# Shaping an antibody Fv against a LexA family protein

The target is a LexA family protein from Lacticaseibacillus: MRMLTPKQWRDRYIKILTLIDQSLDYQGCPPTLDSMGDKLHLSKSSVQVALVHMRRNGLVNWDRNAPRSLWVTEKGVSLYEEALHD

The starting Fv, numbered sequentially along its heavy (HC) and light (LC) chains, is: VH: QVQLVQSGAEVKKPGSSVKVSCKASGGSIEYHPVSWVRQAPGQGLEYLGYIVAAIDFIRYNQKFKGRVTITADKSTSTAYMELSSLRSEDTAVYYCARDGPDKRLSTPFGYWGQGTMVTVSS VL: DVVMTQSPLSLPVTLGQPASISCRSSQSLVNVYGNNLLYWFQQRPGQSPRRLIYKASNRDSGVPDRFSGSGSGTDFTLKISRVEAEDVGVYYCMQTRHFPPTFGQGTKLEIK

Predicted starting complex, target first:
Amino acid sequence: MRMLTPKQWRDRYIKILTLIDQSLDYQGCPPTLDSMGDKLHLSKSSVQVALVHMRRNGLVNWDRNAPRSLWVTEKGVSLYEEALHD
Amino acid sequence: QVQLVQSGAEVKKPGSSVKVSCKASGGSIEYHPVSWVRQAPGQGLEYLGYIVAAIDFIRYNQKFKGRVTITADKSTSTAYMELSSLRSEDTAVYYCARDGPDKRLSTPFGYWGQGTMVTVSS
Amino acid sequence: DVVMTQSPLSLPVTLGQPASISCRSSQSLVNVYGNNLLYWFQQRPGQSPRRLIYKASNRDSGVPDRFSGSGSGTDFTLKISRVEAEDVGVYYCMQTRHFPPTFGQGTKLEIK
């Protein structure tokens, strides 16, 4: 399938970070893969691919033994803040 | 600085609807949750729901499900709350609030609008 | 919904003296990261609420350091080390751990 451009990947990252942030702030836990897929109009596998890519780039992390443990790293926060400016 | 400016006071009859606007200046609402709360005269605060415009995410307090509609217009940085089937007990000051600060991590209710008095009387 | 109970509901305080407001939640407010999703707001007469403290103990920018928050789980406290005339108003705790966000009843602080 078609590869996303760097800008399209950045836009997807920002939306995923937005979903995580609002869920942590208003529900006290990270969103599920299914809920992220539903809200972003992406398949569960596409969300998983994006999350793995984000983890490799140091933007998010999780504990494989804790299924609701997804969190945003300091680097991920910095990317999110850059998106809020301009 | 981020400022939230709400529409003016309204007097409504029971059974009608009201739509309150909340316009952001000095920042945007696109990626930040915008919440709506209300405060009946002499009473505490009650949560209605929130919207995150960038991802079309809306969540309502179940108490108001079916009567409250929250929307946003990204191009004008304006959020809206509409409450239908108004009753006298809906008389309150309605506030919008956006997550803040407008920098690094933002958290709930960082910036507040000035409030909109909605009076429901027969 | 999570019930937030504040004590006292009325708090007359002499200028320059400390004040302490208690907030208790019906459920734990700790999230999976160990953060307490508990917030404190001040509402001066005739004004919108203003956030003072986020995540139980973090003071917002521009909030005087005489305000401090503490507590964990279900029991939280807002302290004012030396009350000033400008501190008159109603103080609310609020939680976001369990949707919907819910507020305490408010504590009216008055100068006596």

Every structure and outcome here is a computed prediction, untested by experiment.

## Around target Y26 and the neighbouring helix

HC P108 rests on target D25 and Y26, LC Y33 lies against target L24 and W71 and hydrogen-bonds to the L70 and W71 backbone, and LC K55 grazes target D25. Does HC P108A with LC Y33F/K55R leave binding intact?

No, predicted binding is severely impaired, and the starting design remains the parent. No reliable pose emerges, so contacts cannot tell us which mutation is responsible.

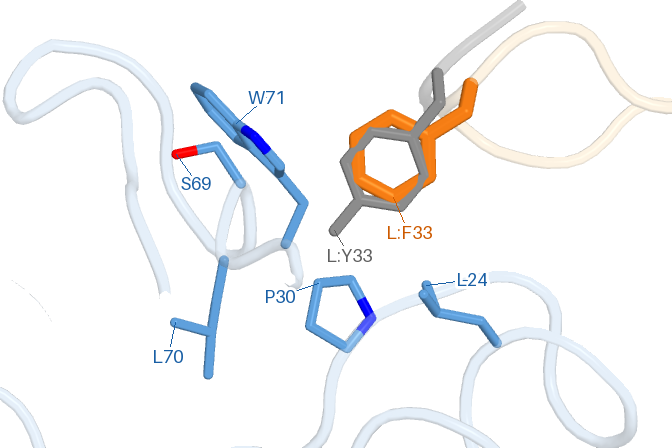
LC Y33F near target L24, L70 and W71, with the old side chain gray, the new one orange and the target blue. Each close-up shows one of several predicted models, with close polar atoms joined by dashes; the text counts only contacts that most of the models share.

HC S35 hydrogen-bonds to target Y26, the ring that HC P108 also touches. Does HC S35M/P108N make this binder stickier?

No, it is predicted to be less sticky. The asparagine bonds to target D25, but the proline's packing is gone and the methionine only brushes Y26. A poorer fit around that ring may be the cost.

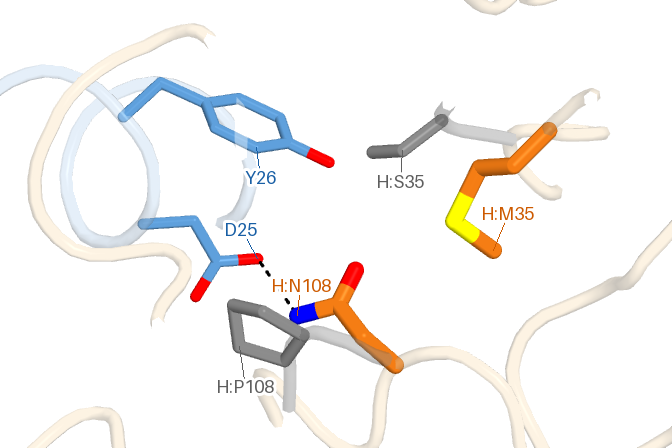
HC S35M/P108N beside target D25 and Y26.

HC A54 skims target K15, while HC I55 sits against target K15 and L19. What verdict would you give HC A54S/I55G?

Strongly unfavourable: modelled binding plunges, and no dependable pose is found. Glycine plausibly removes a hydrophobic contact and loosens the loop, though the serine could contribute.

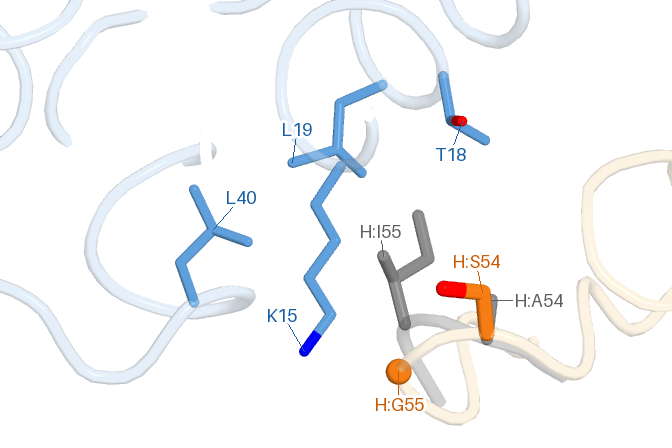
HC A54S/I55G near target K15, T18 and L19.

HC Y31 covers target I14, T18 and L84 and has a backbone hydrogen bond with Y80. HC Y50 touches target Q22 and Y26, bonding to Q22. Can you tell me whether HC Y31F/Y50L affects binding?

It seems to: predicted binding weakens. The phenylalanine keeps only target I14, and the leucine only Y26. The tyrosines probably help by combining packing with hydrogen bonding, but this round cannot separate them.

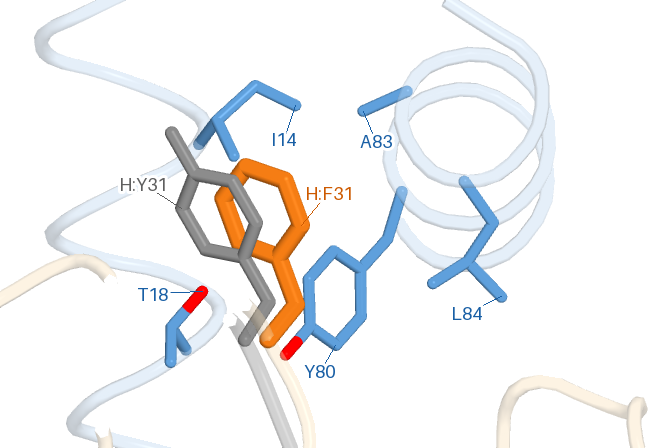
HC Y31F among target I14, T18, Y80 and L84.

## The target's W71 to E81 stretch

HC R104 meets target E81 through packing and a backbone hydrogen bond, and LC Y33 holds the target's L24, L70 and W71 patch. If we make HC R104S with LC Y33R, do we lose affinity?

No, predicted affinity is about the same, and the parent stays. The serine hardly reaches target E81. The new arginine loses the tyrosine's hydrogen bonds but still lies on target L24 and W71, suggesting that its long chain can stand in for the ring.

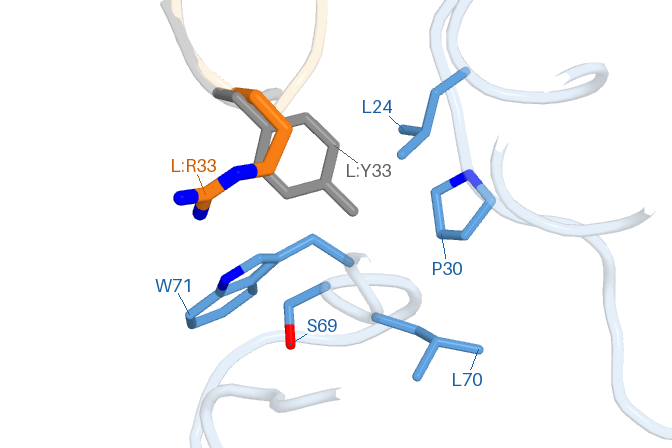
LC Y33R against target L24, L70 and W71.

HC I58 has no lasting contact, HC L105 leans on target V77, and HC S106 grazes target D21 and D25. Does HC I58T/L105G/S106T leave binding intact?

No, computed binding suffers greatly. The glycine makes a backbone bond to target E81 as HC R104 loses its own, and HC T106 makes only glancing contacts. Losing the leucine's hydrophobic packing is a likely cause.

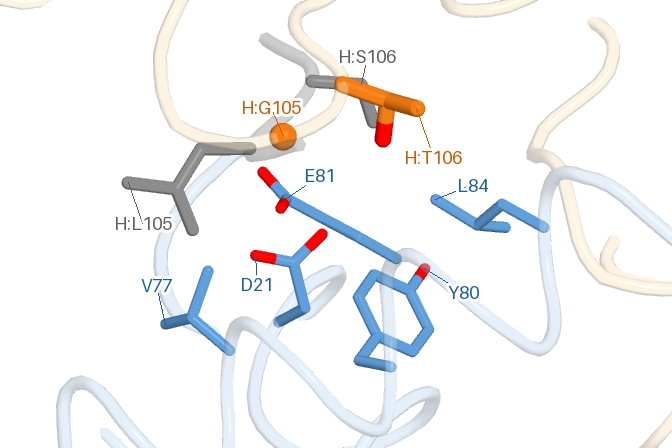
HC L105G/S106T near target D21, V77, Y80 and E81.

## Target K39 and the acidic patches

HC F57 lies across target L19, Q22 and K39, HC D102 brushes target H85, and LC N31 sits on target G28. Does HC F57D/D102S with LC N31D make the binder stickier?

Yes, it is predicted to be stickier, and it becomes the parent. HC D57 forms a salt bridge with target K39 and a hydrogen bond to Q22. HC S102 has no stable contact, and LC D31 stays on target G28. Charge pairing is an attractive explanation, although three mutations arrive together.

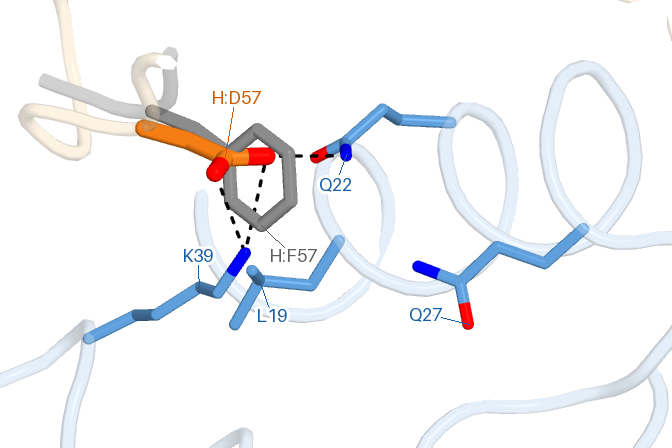
HC F57D beside target L19, Q22 and K39.

HC H32 rests on target L84, and HC S106 still only skims target D21 and D25. What is your verdict on HC H32Y/S106T?

Favourable: predicted binding goes up, and both mutations carry forward. The tyrosine keeps the packing and bonds to target D86 and the L84 backbone, while the threonine bonds to target D21 and D25. Tyrosine's reach may help, and threonine's branching may orient its hydroxyl. HC S106T also appeared in the losing round with HC L105G, so its neighbours probably matter.

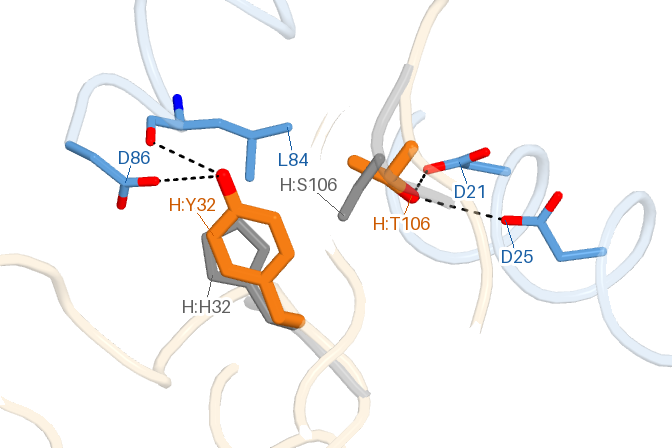
HC H32Y/S106T with target D21, D25, L84 and D86.

In this parent, HC I55 touches target K15 and L19. HC L105 nestles among target D21, V77 and Y80, with a backbone bond to E81. LC V32 touches target C29 and pairs backbones with G28. Can you tell whether HC I55W/L105Y with LC V32E affects binding?

It seems to: modelled binding weakens sharply. The tryptophan adds target K39, but the tyrosine keeps only V77 and the glutamate loses the G28 bond. The larger rings may fit poorly where aliphatic side chains sat.

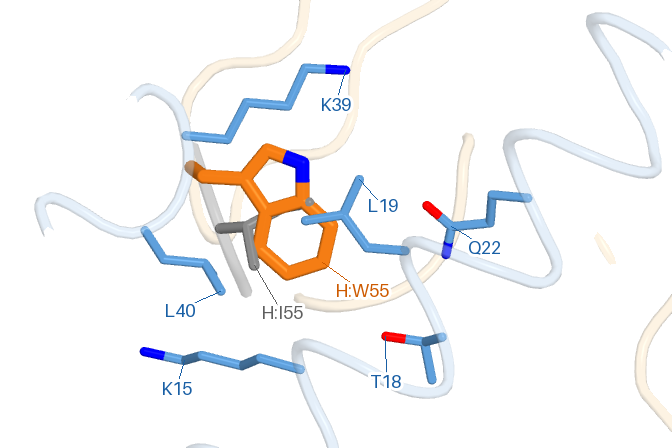
HC I55W near target K15, L19 and K39.

## The target's C-terminal end and the HC CDR3 loop

HC Y32 bonds to target L84 and D86, while LC R97 bonds to the target's Q27 backbone and touches G28. If we make HC Y32M with LC R97L, do we lose affinity?

Yes, predicted affinity falls. Methionine rests on target L84 and leucine on Q27, but neither side chain can donate the old hydrogen bonds. The salt bridge from HC R98 to target D86 also disappears. Packing alone appears to be a poor substitute.

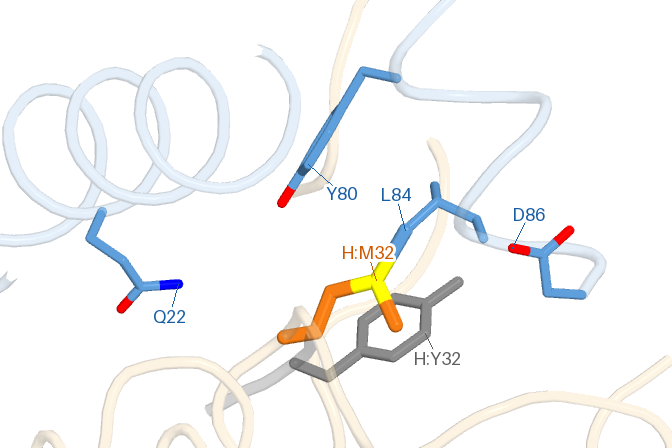
HC Y32M near target Y80, L84 and D86.

HC Y31 now lies on target I14 and L84, and HC T106 bridges target D21 and D25. Does binding survive HC Y31S/T106W intact?

No, it is badly impaired in the prediction. The serine keeps target L84 and makes a backbone bond with Y80, but gives up I14. The tryptophan leaves the aspartates for target Y80 and E81, and the bonds to D86 vanish. Either mutation could be unseating this region.

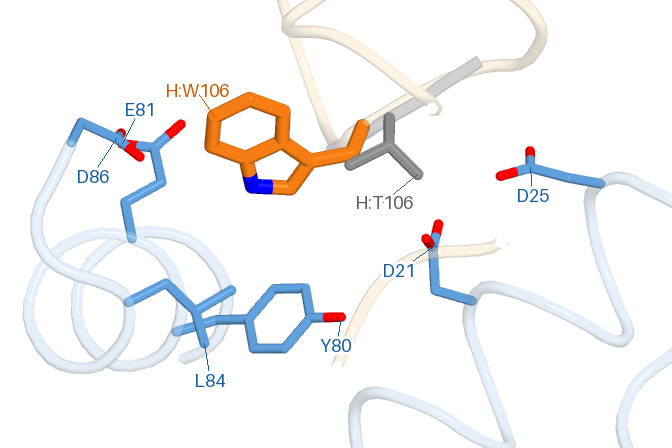
HC T106W with target D21, D25, Y80 and E81.

HC R104 now bonds to the target's V72 backbone, pairs with E74 and touches V77. HC T106 holds target D21 and D25, and LC R97 holds target Q27 and G28. Does HC R104S/T106S with LC R97T make the binder stickier?

No, it is computed to be less sticky. HC S106 bonds only to target D21, and the other new residues make faint contacts. Shorter side chains probably cannot sustain this polar network, although HC R104S was part of a neutral round on an earlier parent.

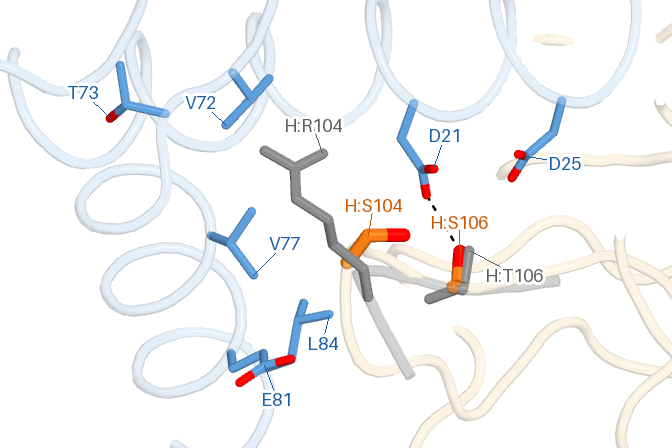
HC R104S/T106S near target D21, D25, V72 and V77.

HC L105 sits among target D21, V77 and Y80, and HC P108 against target D25 and Y26. How would you judge HC L105Q/P108M?

Very unfavourable: predicted binding drops steeply. The glutamine finds no lasting contact, the methionine keeps only target Y26, and HC T106 loses its bond to target D21. Every replacement tried at either position accompanies a loss, suggesting that leucine and proline help seat the loop, though none is tested alone.

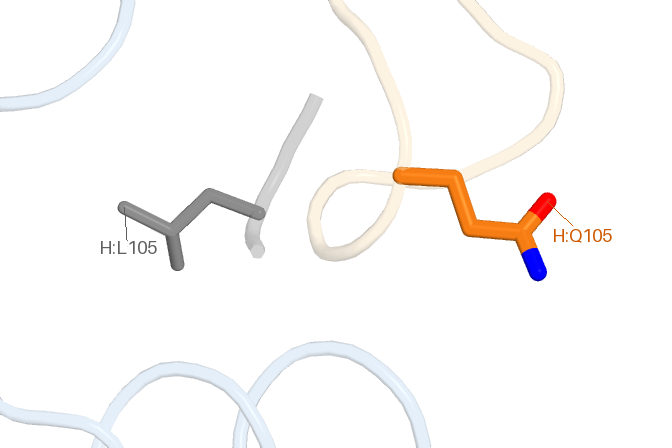
HC L105Q, with the parent laid onto the new pose and no target residue near enough to draw.

## The target's K15 to Y26 helix face

HC P33 touches target Y26, and HC I55 touches target K15 and L19. Would you say HC P33A/I55V affects binding?

It seems to: predicted binding improves, giving a new parent. Alanine keeps target Y26, and valine adds T18 to K15 and L19. HC Y50 regains packing against target Y26 but loses its Q22 bond. Slight trimming may let the loops settle against the helix while retaining the hydrophobic surface that glycine lacks.

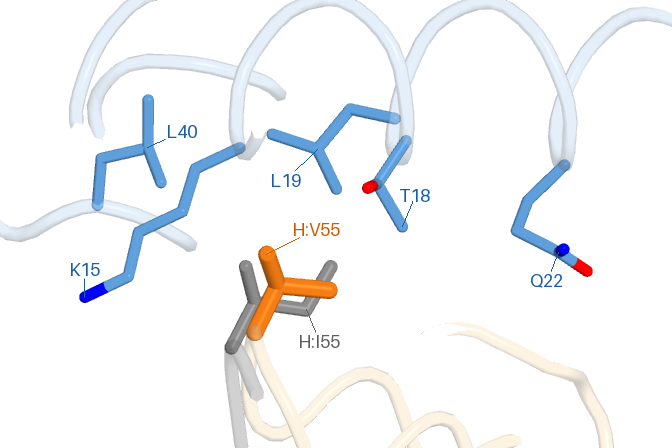
HC I55V against target K15, T18 and L19.

HC D57 pairs with target K39. HC D99 touches and bonds to target Y26, despite lying near the like-charged D25. LC L37 skims target L24, D25 and G28. If we make HC D57Y/D99P with LC L37V, do we lose affinity?

Yes, expected affinity falls. The tyrosine touches target K39 without a salt bridge, the proline has no steady contact, and the valine just grazes target D25. The lost polar bonds seem to outweigh any relief of charge repulsion.

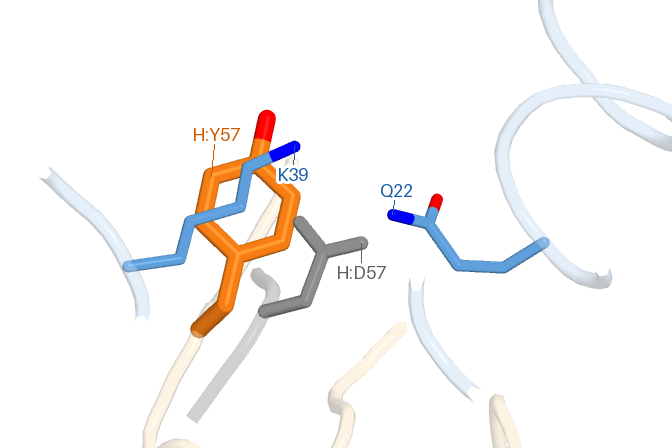
HC D57Y beside target Q22 and K39.

## The whole interface

The best design carries HC H32Y/P33A/I55V/F57D/D102S/S106T and LC N31D. Its interface is confidently modelled, and it is predicted to bind far better than the start.

Its sequence is: VH: QVQLVQSGAEVKKPGSSVKVSCKASGGSIEYYAVSWVRQAPGQGLEYLGYIVAAVDDIRYNQKFKGRVTITADKSTSTAYMELSSLRSEDTAVYYCARDGPSKRLTTPFGYWGQGTMVTVSS VL: DVVMTQSPLSLPVTLGQPASISCRSSQSLVDVYGNNLLYWFQQRPGQSPRRLIYKASNRDSGVPDRFSGSGSGTDFTLKISRVEAEDVGVYYCMQTRHFPPTFGQGTKLEIK

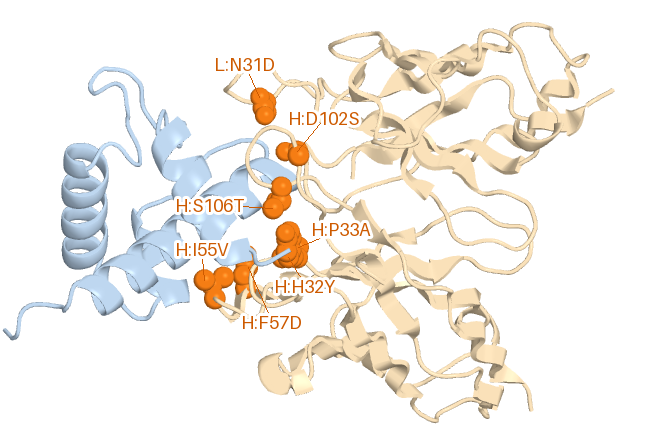
The final complex, with the target pale blue, the binder pale orange and the side chains that differ from the start as orange spheres.

What does this target want? Since mutations always come in groups, each preference is an inference. The predictions favor polar partners for its charges: aspartate at HC 57 for target K39, threonine at HC 106 for target D21 and D25, and HC Y32 and HC R98 for target D86.

They also favor modest aliphatic side chains, with valine at HC 55 on target K15, T18 and L19, and leucine at HC 105 on target V77 and Y80. HC Y31 covers target I14, while HC A33, Y50, D99 and P108 help enclose target Y26. LC V32, T96 and R97 bond to the target backbone between D25 and G28, and LC 33 appears to accept tyrosine or arginine against target L24 and W71.

The predictions disfavor combinations that put glycine or a large ring at HC 55 or HC 105, replace HC Y31 or HC P108, or trade the polar bonds at HC 32, 57 and 106 for packing alone.